The target is the Zeta toxin domain-containing protein.

Target sequence: MPKCWIIAGPNGAGKTTFALEYLANVVGCTHFINADLIAAGLSPLAPEQELITAGKLLLKEVENCIHKKKDFAVETTLAGKNYLKLIKRLKAQNWDVDLIYLALPSVELSKERVTERVKHGGHNIPVTALERRFGKSLKNLFEEYSKRVDNCVCFINHLNSPEIVFEKNIAGMIVANQYYYDLLKKKADK

Starting minibinder sequence: DISLEEAQRQLKEKRREMAAKVESLRRQGASKAEIQFAFLKYQNIMAEIARAGARGEARKRERERQ

The two are predicted to dock like this:
């Protein structure tokens, strides 16, 4: 059964670092498709100029993996609903879809992480976009994506003390940390 | 804060610990979530070591400019 991983969470949650280590070293998946990495490969000094082209290349590579039944992973903030169609298509073709969500406890931490990235040469993301994406991503997780994937795990990734918040599959949901589950649900309603 | 050299030493040690922990979890038949959690825990620790090393190097360079 071919497999797809969706690695999701707000900007600054550590998605790319987690993906590169986990996919390569544990599951042996080498098709990690990341629009920001594609853009950086196209224009290392000005990757933001290539975001549209990178998005098109991402979709083309996803189509190639589906056609060849090759395992792949994508990284996303989950702030949009465009991956719902991908999940539906993959499940209709008998793919197994895992969602790994790396949450942050607040949008303030996301802003701090993006600010540090800008100090080291990264391009800035407007504060209003970070605020909009943070709540929208969580809302989409709880209301849409967690219900449609085959397996979903949510971690909260804060400092040196990450926690498992919940796991969900076809057999049901286990809430491992009720405090953080309720906190994230509340931030999703904003 | 720590020197860049000390940060590099600590990062090497934590990466070895992480590899050993993941291998131990695999032999024990740990769940996917448990293995993912271990990676995340160690990556957070290593990120803090890297930040401490970067702060220490920045302070060293500032003192050298004065």
């Amino acid at each position: 059964m071919p497999k797809c991983w969706i690695i999701a969470g707000p900007n600054g949650a550590g998605k790319t670092t987690f993906a590169l280590e986990y996919l390569a070293n544990v599951v042996g998946c080498t098709h990690f498709i990341n629009a920001d990495l594609i853009a950086a490969g196209l224009s290392p000094l000005a990757p933001e100029q290539e975001l549209i082209t990178a998005g098109k290349l991402l979709l083309k590579e996803v189509e190639n993996c589906i056609h060849k039944k090759k395992d792949f992973a994508v990284e996303t903030t989950l702030a949009g609903k465009n991956y719902l169609k991908l999940i539906k298509r993959l499940k209709a073709q008998n793919w197994d879809v895992d969602l790994i969500y790396l949450a942050l406890p607040s949008v303030e931490l996301s802003k701090e992480r993006v600010t540090e990235r800008v100090k080291h040469g990264g391009h800035n993301i407007p504060v209003t976009a970070l605020e909009r994406r943070f709540g929208k991503s969580l809302k989409n997780l709880f209301e849409e994506y967690s219900k449609r994937v085959d397996n979903c795990v949510c971690f909260i990734n804060h400092l040196n003390s990450p926690e498992i918040v919940f796991e969900k599959n076809i057999a049901g949901m286990i809430v491992a940390n009720q405090y953080y589950y309720d906190l994230l649900k509340k931030k999703a309603d904003k | 804060d720590i020197s860049l050299e000390e940060a590099q030493r600590q990062l090497k040690e934590k990466r070895r610990e992480m590899a050993a922990k993941v291998e131990s979890l695999r032999r024990q038949g740990a769940s996917k979530a448990e293995i993912q959690f271990a990676f995340l825990k160690y990556q957070n620790i290593m990120a803090e070591i890297a930040r401490a090393g970067a702060r220490g190097e920045a302070r060293k360079r500032e003192r050298e400019r004065q």

None of these binders has been made or tested, so every structure and binding effect here is a computed prediction.

## Design 1: L40T

After changing L to T at position 40, the predicted interface is less stable. The binder's L40, on helix 2, rests against the target's F155, N157 and P162, while the variant cannot be placed reliably. Threonine is shorter and more polar, so it probably covers this largely nonpolar patch poorly. The starting sequence remains the working design.

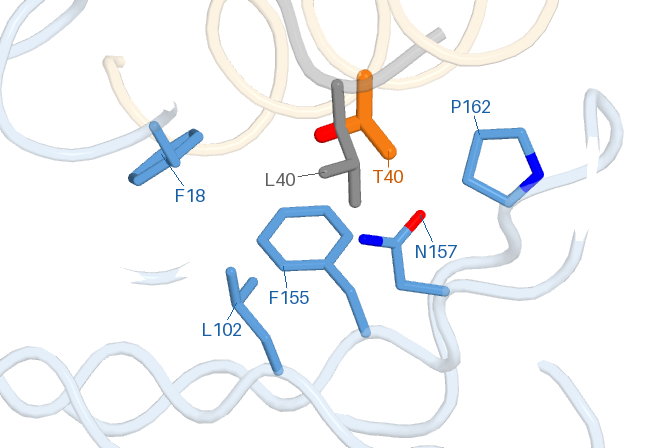
L40T laid onto the earlier design's pose, with the old side chain gray, the new one orange and target residues including F155, N157 and P162 blue. Each close-up shows one of several predicted models, with close polar atoms joined by dashes; the text follows the consensus of the predictions, so the two can differ.

## Design 2: Q36A

The edit Q to A at position 36 is predicted to reduce affinity. This helix 2 glutamine touches the target's F18, Y22, I100 and F155 and hydrogen-bonds to Y22. With alanine, no dependable binding position emerges, perhaps because a lone methyl group leaves that hydrophobic cluster unfilled.

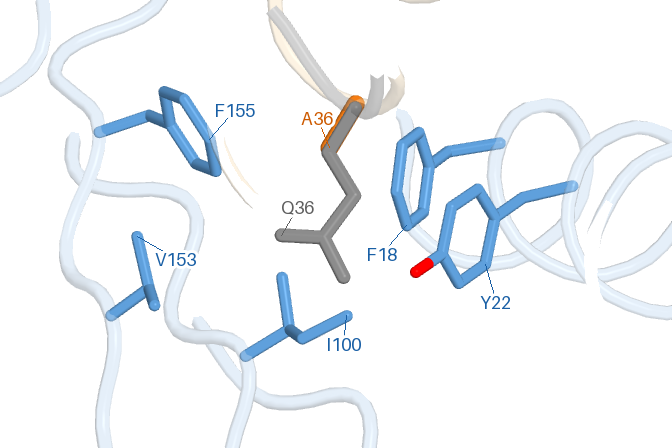
Q36A beside target F18, Y22, I100 and F155.

## Design 3: A33Q

With A to Q at position 33, predicted binding strength seems level with the working design. The alanine only grazes the target's V153, F155, I164 and E167, so there may be little to lose. The variant's placement is uncertain, and the edit is not kept.

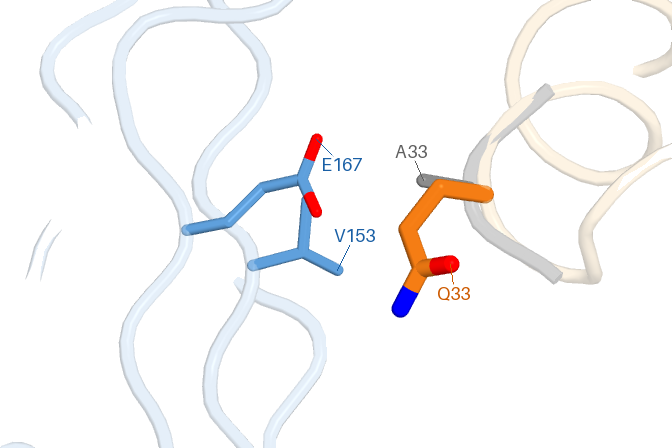
A33Q near target V153 and E167.

## Design 4: F37L and L40T

When F to L at position 37 and L to T at position 40 are introduced, the modelled complex is weaker. Both original side chains lean on the target's F155 and P162, and the variant finds no convincing fit. The threonine was already unfavorable alone, so this says little about leucine at 37.

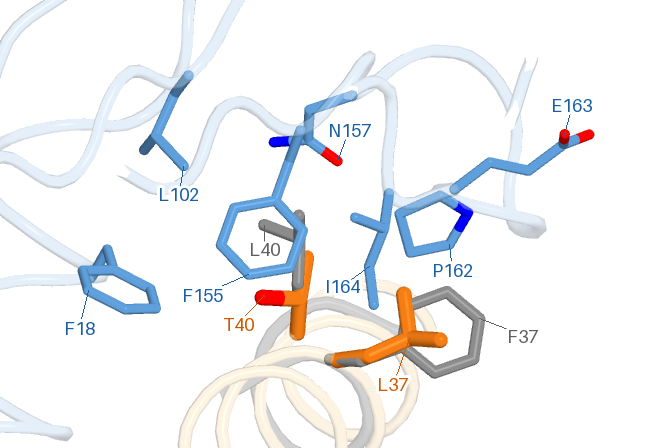
F37L and L40T with target F155, N157, P162, E163 and I164.

## Design 5: A33K and Q36M

Pairing A to K at position 33 with Q to M at position 36 is a predicted loss for binding. Methionine might seem suited to the target's hydrophobic cluster around F18 and I100, but there is no trustworthy geometry to explain the result or separate the edits.

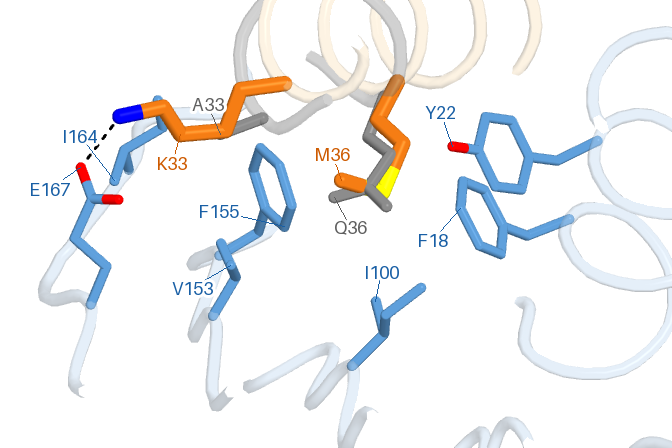
A33K and Q36M near target F18, Y22, I100, F155 and E167.

## Design 6: Q36E

Judged against the working design, Q to E at position 36 diminishes predicted binding. Glutamate keeps glutamine's shape but would bring a negative charge among the target's F18, Y22, I100 and F155. Burying an unpaired charge is costly, which may be why the variant has no well-defined placement.

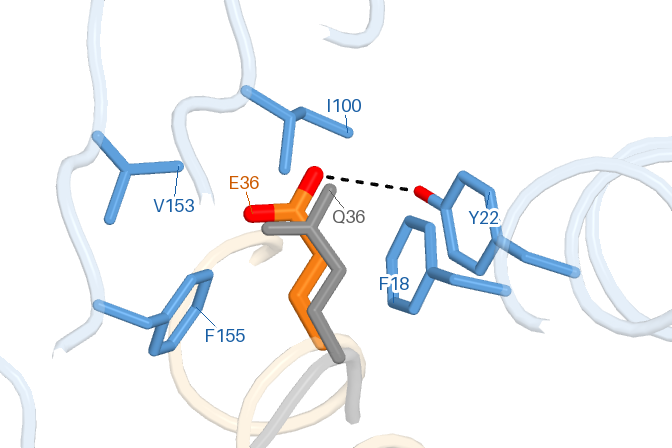
Q36E among target F18, Y22, I100 and F155.

## Design 7: N44D

The modelled interface after N to D at position 44 is less stable. This helix 2 asparagine hydrogen-bonds to the target's N157 and the backbone of L159. Aspartate has the same reach but lacks the amide's hydrogen-bond donor, a possible mismatch, though the variant's geometry is too uncertain to confirm it.

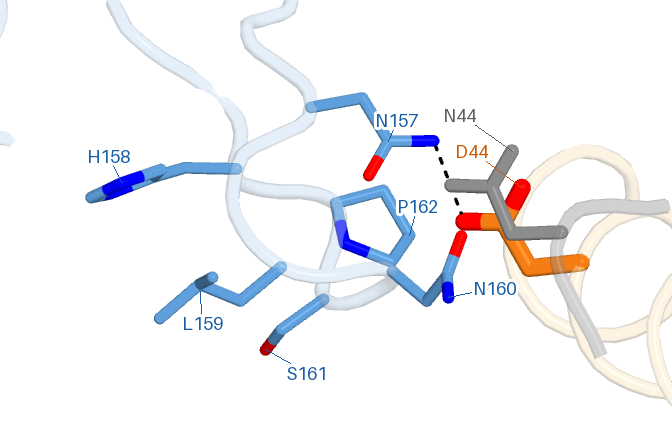
N44D beside target residues N157 through P162.

## Design 8: N44E and E48Q

The combination of N to E at position 44 and E to Q at position 48 is predicted to be affinity-neutral. The binder's E44 gives up the asparagine's hydrogen bonds and settles against the target's N160, which position 48 only brushes before and after. Glutamate's extra reach, or removing the nearby charge at 48, may compensate. Neither edit is kept.

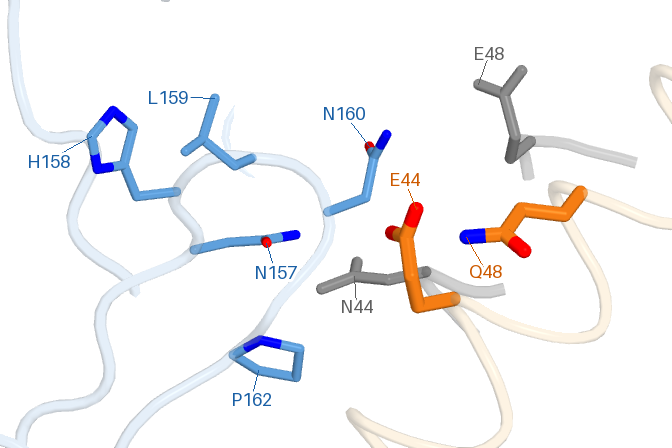
N44E and E48Q near target N157, L159 and N160.

## Design 9: F39M

With F to M at position 39, predicted binding strength seems higher than for the working design. Methionine keeps the ring's contacts with the target's E21, Y22 and V26 but loses F18, while the binder's M18 now reaches the target's E21. A flexible chain may sit more comfortably against this target helix, although the contacts alone do not explain the gain. The working design now carries M39.

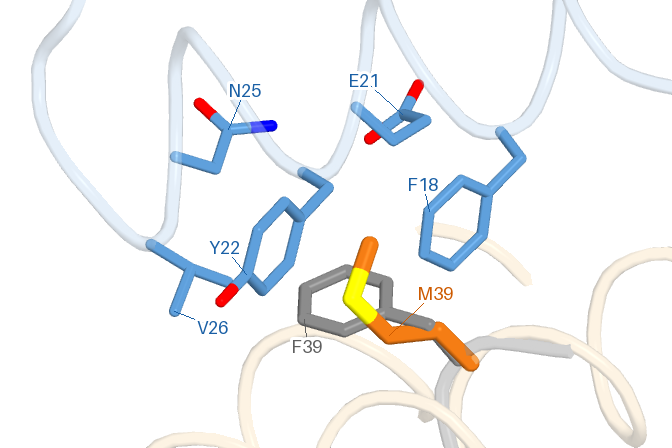
F39M against target F18, E21, Y22 and V26.

## Design 10: L40F

When L to F at position 40 is introduced, the modelled complex is far weaker. In the working design, leucine nestles among the target's F18, L102, F155 and P162. The phenylalanine variant cannot be positioned with confidence. Taken with the threonine result, this suggests a site that needs a nonpolar side chain but has limited room.

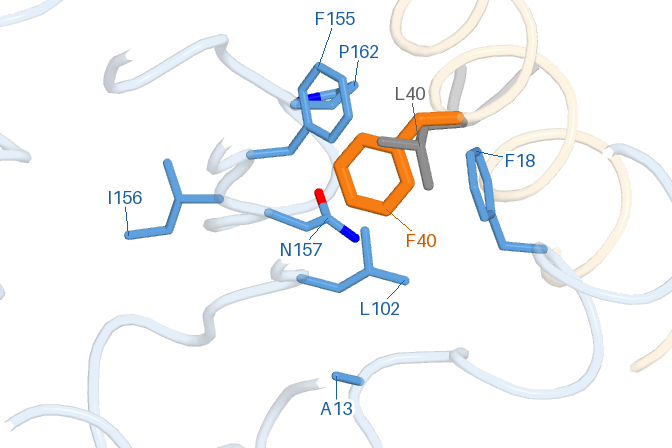
L40F with target F18, L102, F155 and P162.

## Design 11: Q36I and K41Y

Combining Q to I at position 36 with K to Y at position 41 is a predicted gain for binding. Isoleucine meets the same target residues as glutamine, F18, Y22, I100 and F155, without the hydrogen bond to Y22. Tyrosine takes over lysine's contact with the target's P162.

Hydrophobic fit may matter more than that hydrogen bond, and aromatic rings often stack well on proline, but neither edit can be credited alone. Both join the working design.

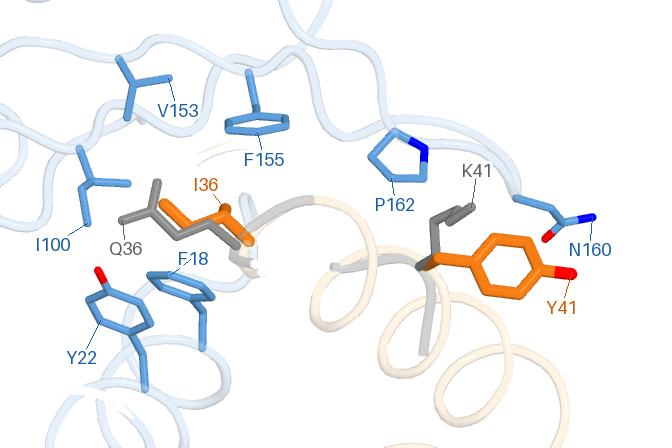
Q36I and K41Y with target F18, Y22, I100, F155 and P162.

## Design 12: F37L and R51Y

Judged against the working design, F to L at position 37 with R to Y at position 51 leaves predicted binding about unchanged. Leucine retains the target's F155 and P162 and adds E163 and I164. Tyrosine, farther along helix 2, removes a positive charge near the target's R113 and touches H120 as well as E116. These apparent benefits may be offset as the binder's I35 loses the target's V26. Neither edit is adopted.

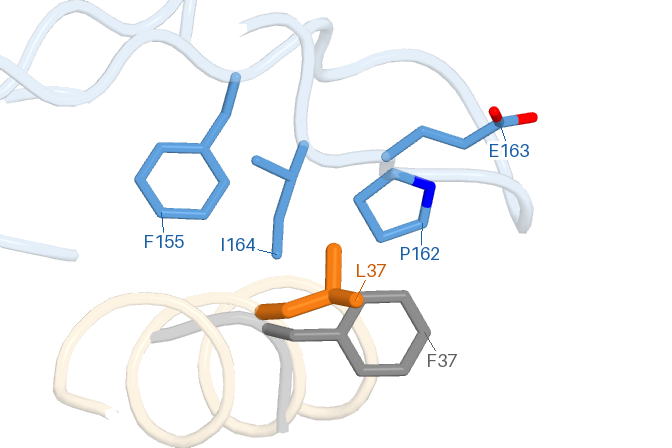
F37L beside target F155, P162, E163 and I164.

## Design 13: N44Q and E48M

After N to Q at position 44 and E to M at position 48, the predicted interface is less stable. Glutamine preserves the hydrogen bond to the target's N157, adds one to the H158 backbone and touches S161. Position 48 makes no lasting contact either way. The binder's R51 loses touch with the target's E116 but also escapes the like charge of R113, so the contacts offer no clear explanation.

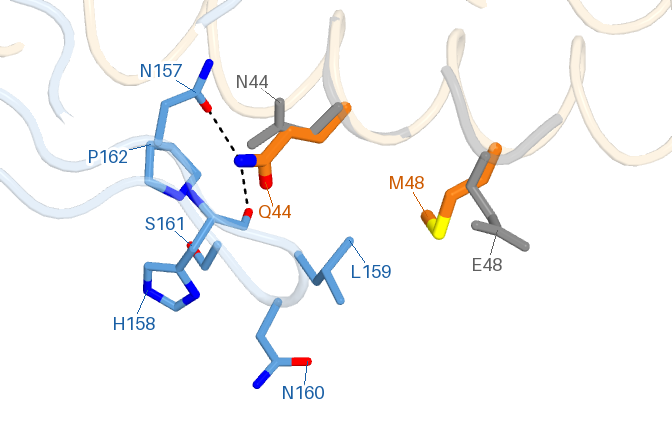
N44Q and E48M near target N157, H158 and S161.

## Design 14: F37Y and M39F

Together, F to Y at position 37 and M to F at position 39 are predicted to reduce affinity. Both positions keep their target neighbors. The binder's Y41 loses the target's P162, while the binder's Q43 gains hydrogen bonds to the target backbone. Undoing the favorable methionine edit is a plausible cause, though the new tyrosine may contribute.

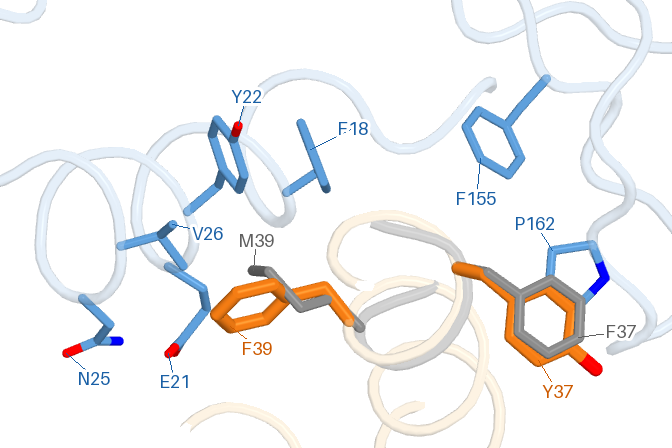
F37Y and M39F with target F18, E21, Y22, V26, F155 and P162.

## Design 15: R15N and I36V

With R to N at position 15 and I to V at position 36, predicted binding strength seems far lower than for the working design. The binder's R15, on helix 1, forms a salt bridge with the target's E21 that neutral asparagine cannot replace. Valine also offers less bulk to the hydrophobic cluster. Either could matter, and the variant yields no reliable structure to inspect.

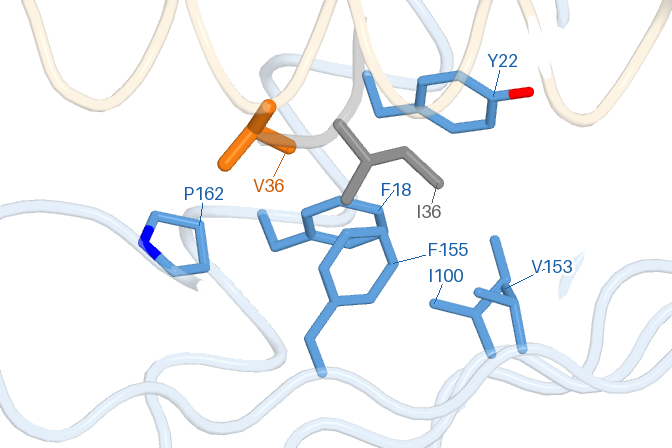
I36V among target F18, Y22, I100 and F155.

## Design 16: M18R and F37K

When M to R at position 18 and F to K at position 37 are introduced, the modelled complex is tighter. On helix 1, arginine keeps methionine's contact with the target's E21 and adds a salt bridge to it. On helix 2, lysine gives up the target's F155 but lies along P162 and I164 and pairs with E163.

Both long, positive side chains thus find an acidic partner, which probably helps, though their separate shares are unknown. Both enter the working design.

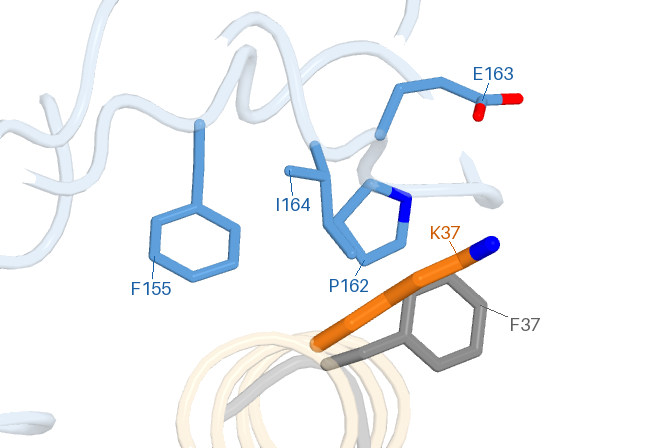
F37K beside target F155, P162, E163 and I164.

## Design 17: R18M and K37R

Changing R to M at position 18 and K to R at position 37 is a predicted loss for binding. Methionine still touches the target's E21, and arginine still lies along P162 and I164, but the salt bridges from these positions to E21 and E163 disappear. That likely accounts for the loss, and it suggests that keeping a positive charge does not guarantee keeping its pairing.

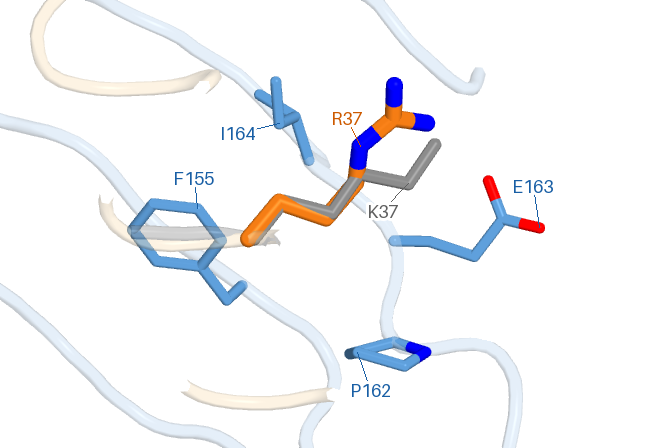
K37R beside target P162, E163 and I164.

## Design 18: R26K and I36F

Judged against the working design, R to K at position 26 with I to F at position 36 greatly diminishes predicted binding. The helix 1 arginine hydrogen-bonds to the backbone of the target's V26, whereas the shorter lysine only skims N25 and V26. Phenylalanine has the same target neighbors as isoleucine but may crowd them. The two effects cannot be separated.

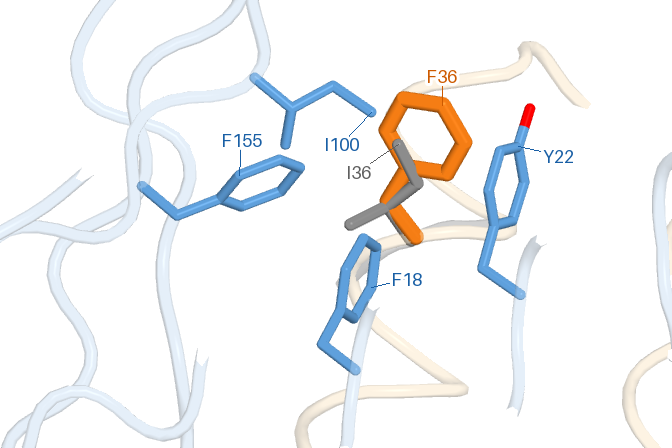
I36F among target F18, Y22, I100 and F155.

## What this target wants

The best overall is design 16, which is predicted to bind far better than the start. It carries M to R at position 18, Q to I at 36, F to K at 37, F to M at 39 and K to Y at 41.

Final sequence: DISLEEAQRQLKEKRRERAAKVESLRRQGASKAEIIKAMLYYQNIMAEIARAGARGEARKRERERQ

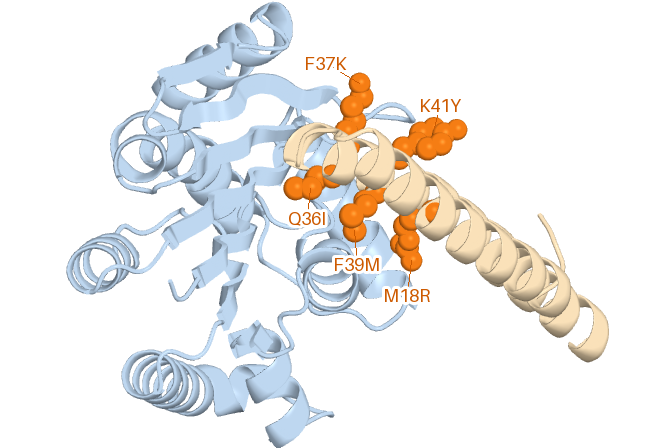
The whole final complex, with the target pale blue, the binder pale orange and side chains that differ from the start as orange spheres.

The predictions favor medium-sized nonpolar side chains at the center of helix 2. The binder's I36 and L40 cover the hydrophobic surface around the target's F18 and F155, while the binder's M39 lies against the target's F18, E21, Y22 and V26. Nearby, the binder's Y41, introduced together with I36, rests on the target's P162.

Around that core, they favor positive side chains that reach acidic partners: the binder's R18, K32 and K37 pair with the target's E21, D98 and E163, respectively. Hydrogen bonds complete the interface, from the binder's R26 and Q43 to the target backbone and from its N44 to the target loop at N157 and L159.

Single edits argue against alanine or glutamate at binder position 36, phenylalanine at 39, threonine or phenylalanine at 40, and aspartate at 44. Paired edits also suggest caution with methionine, valine or phenylalanine at 36, and with replacing the arginines at 15, 18 and 26. Overall, the predictions favor a close fit over sheer bulk in the core, with charges placed around it where they can pair.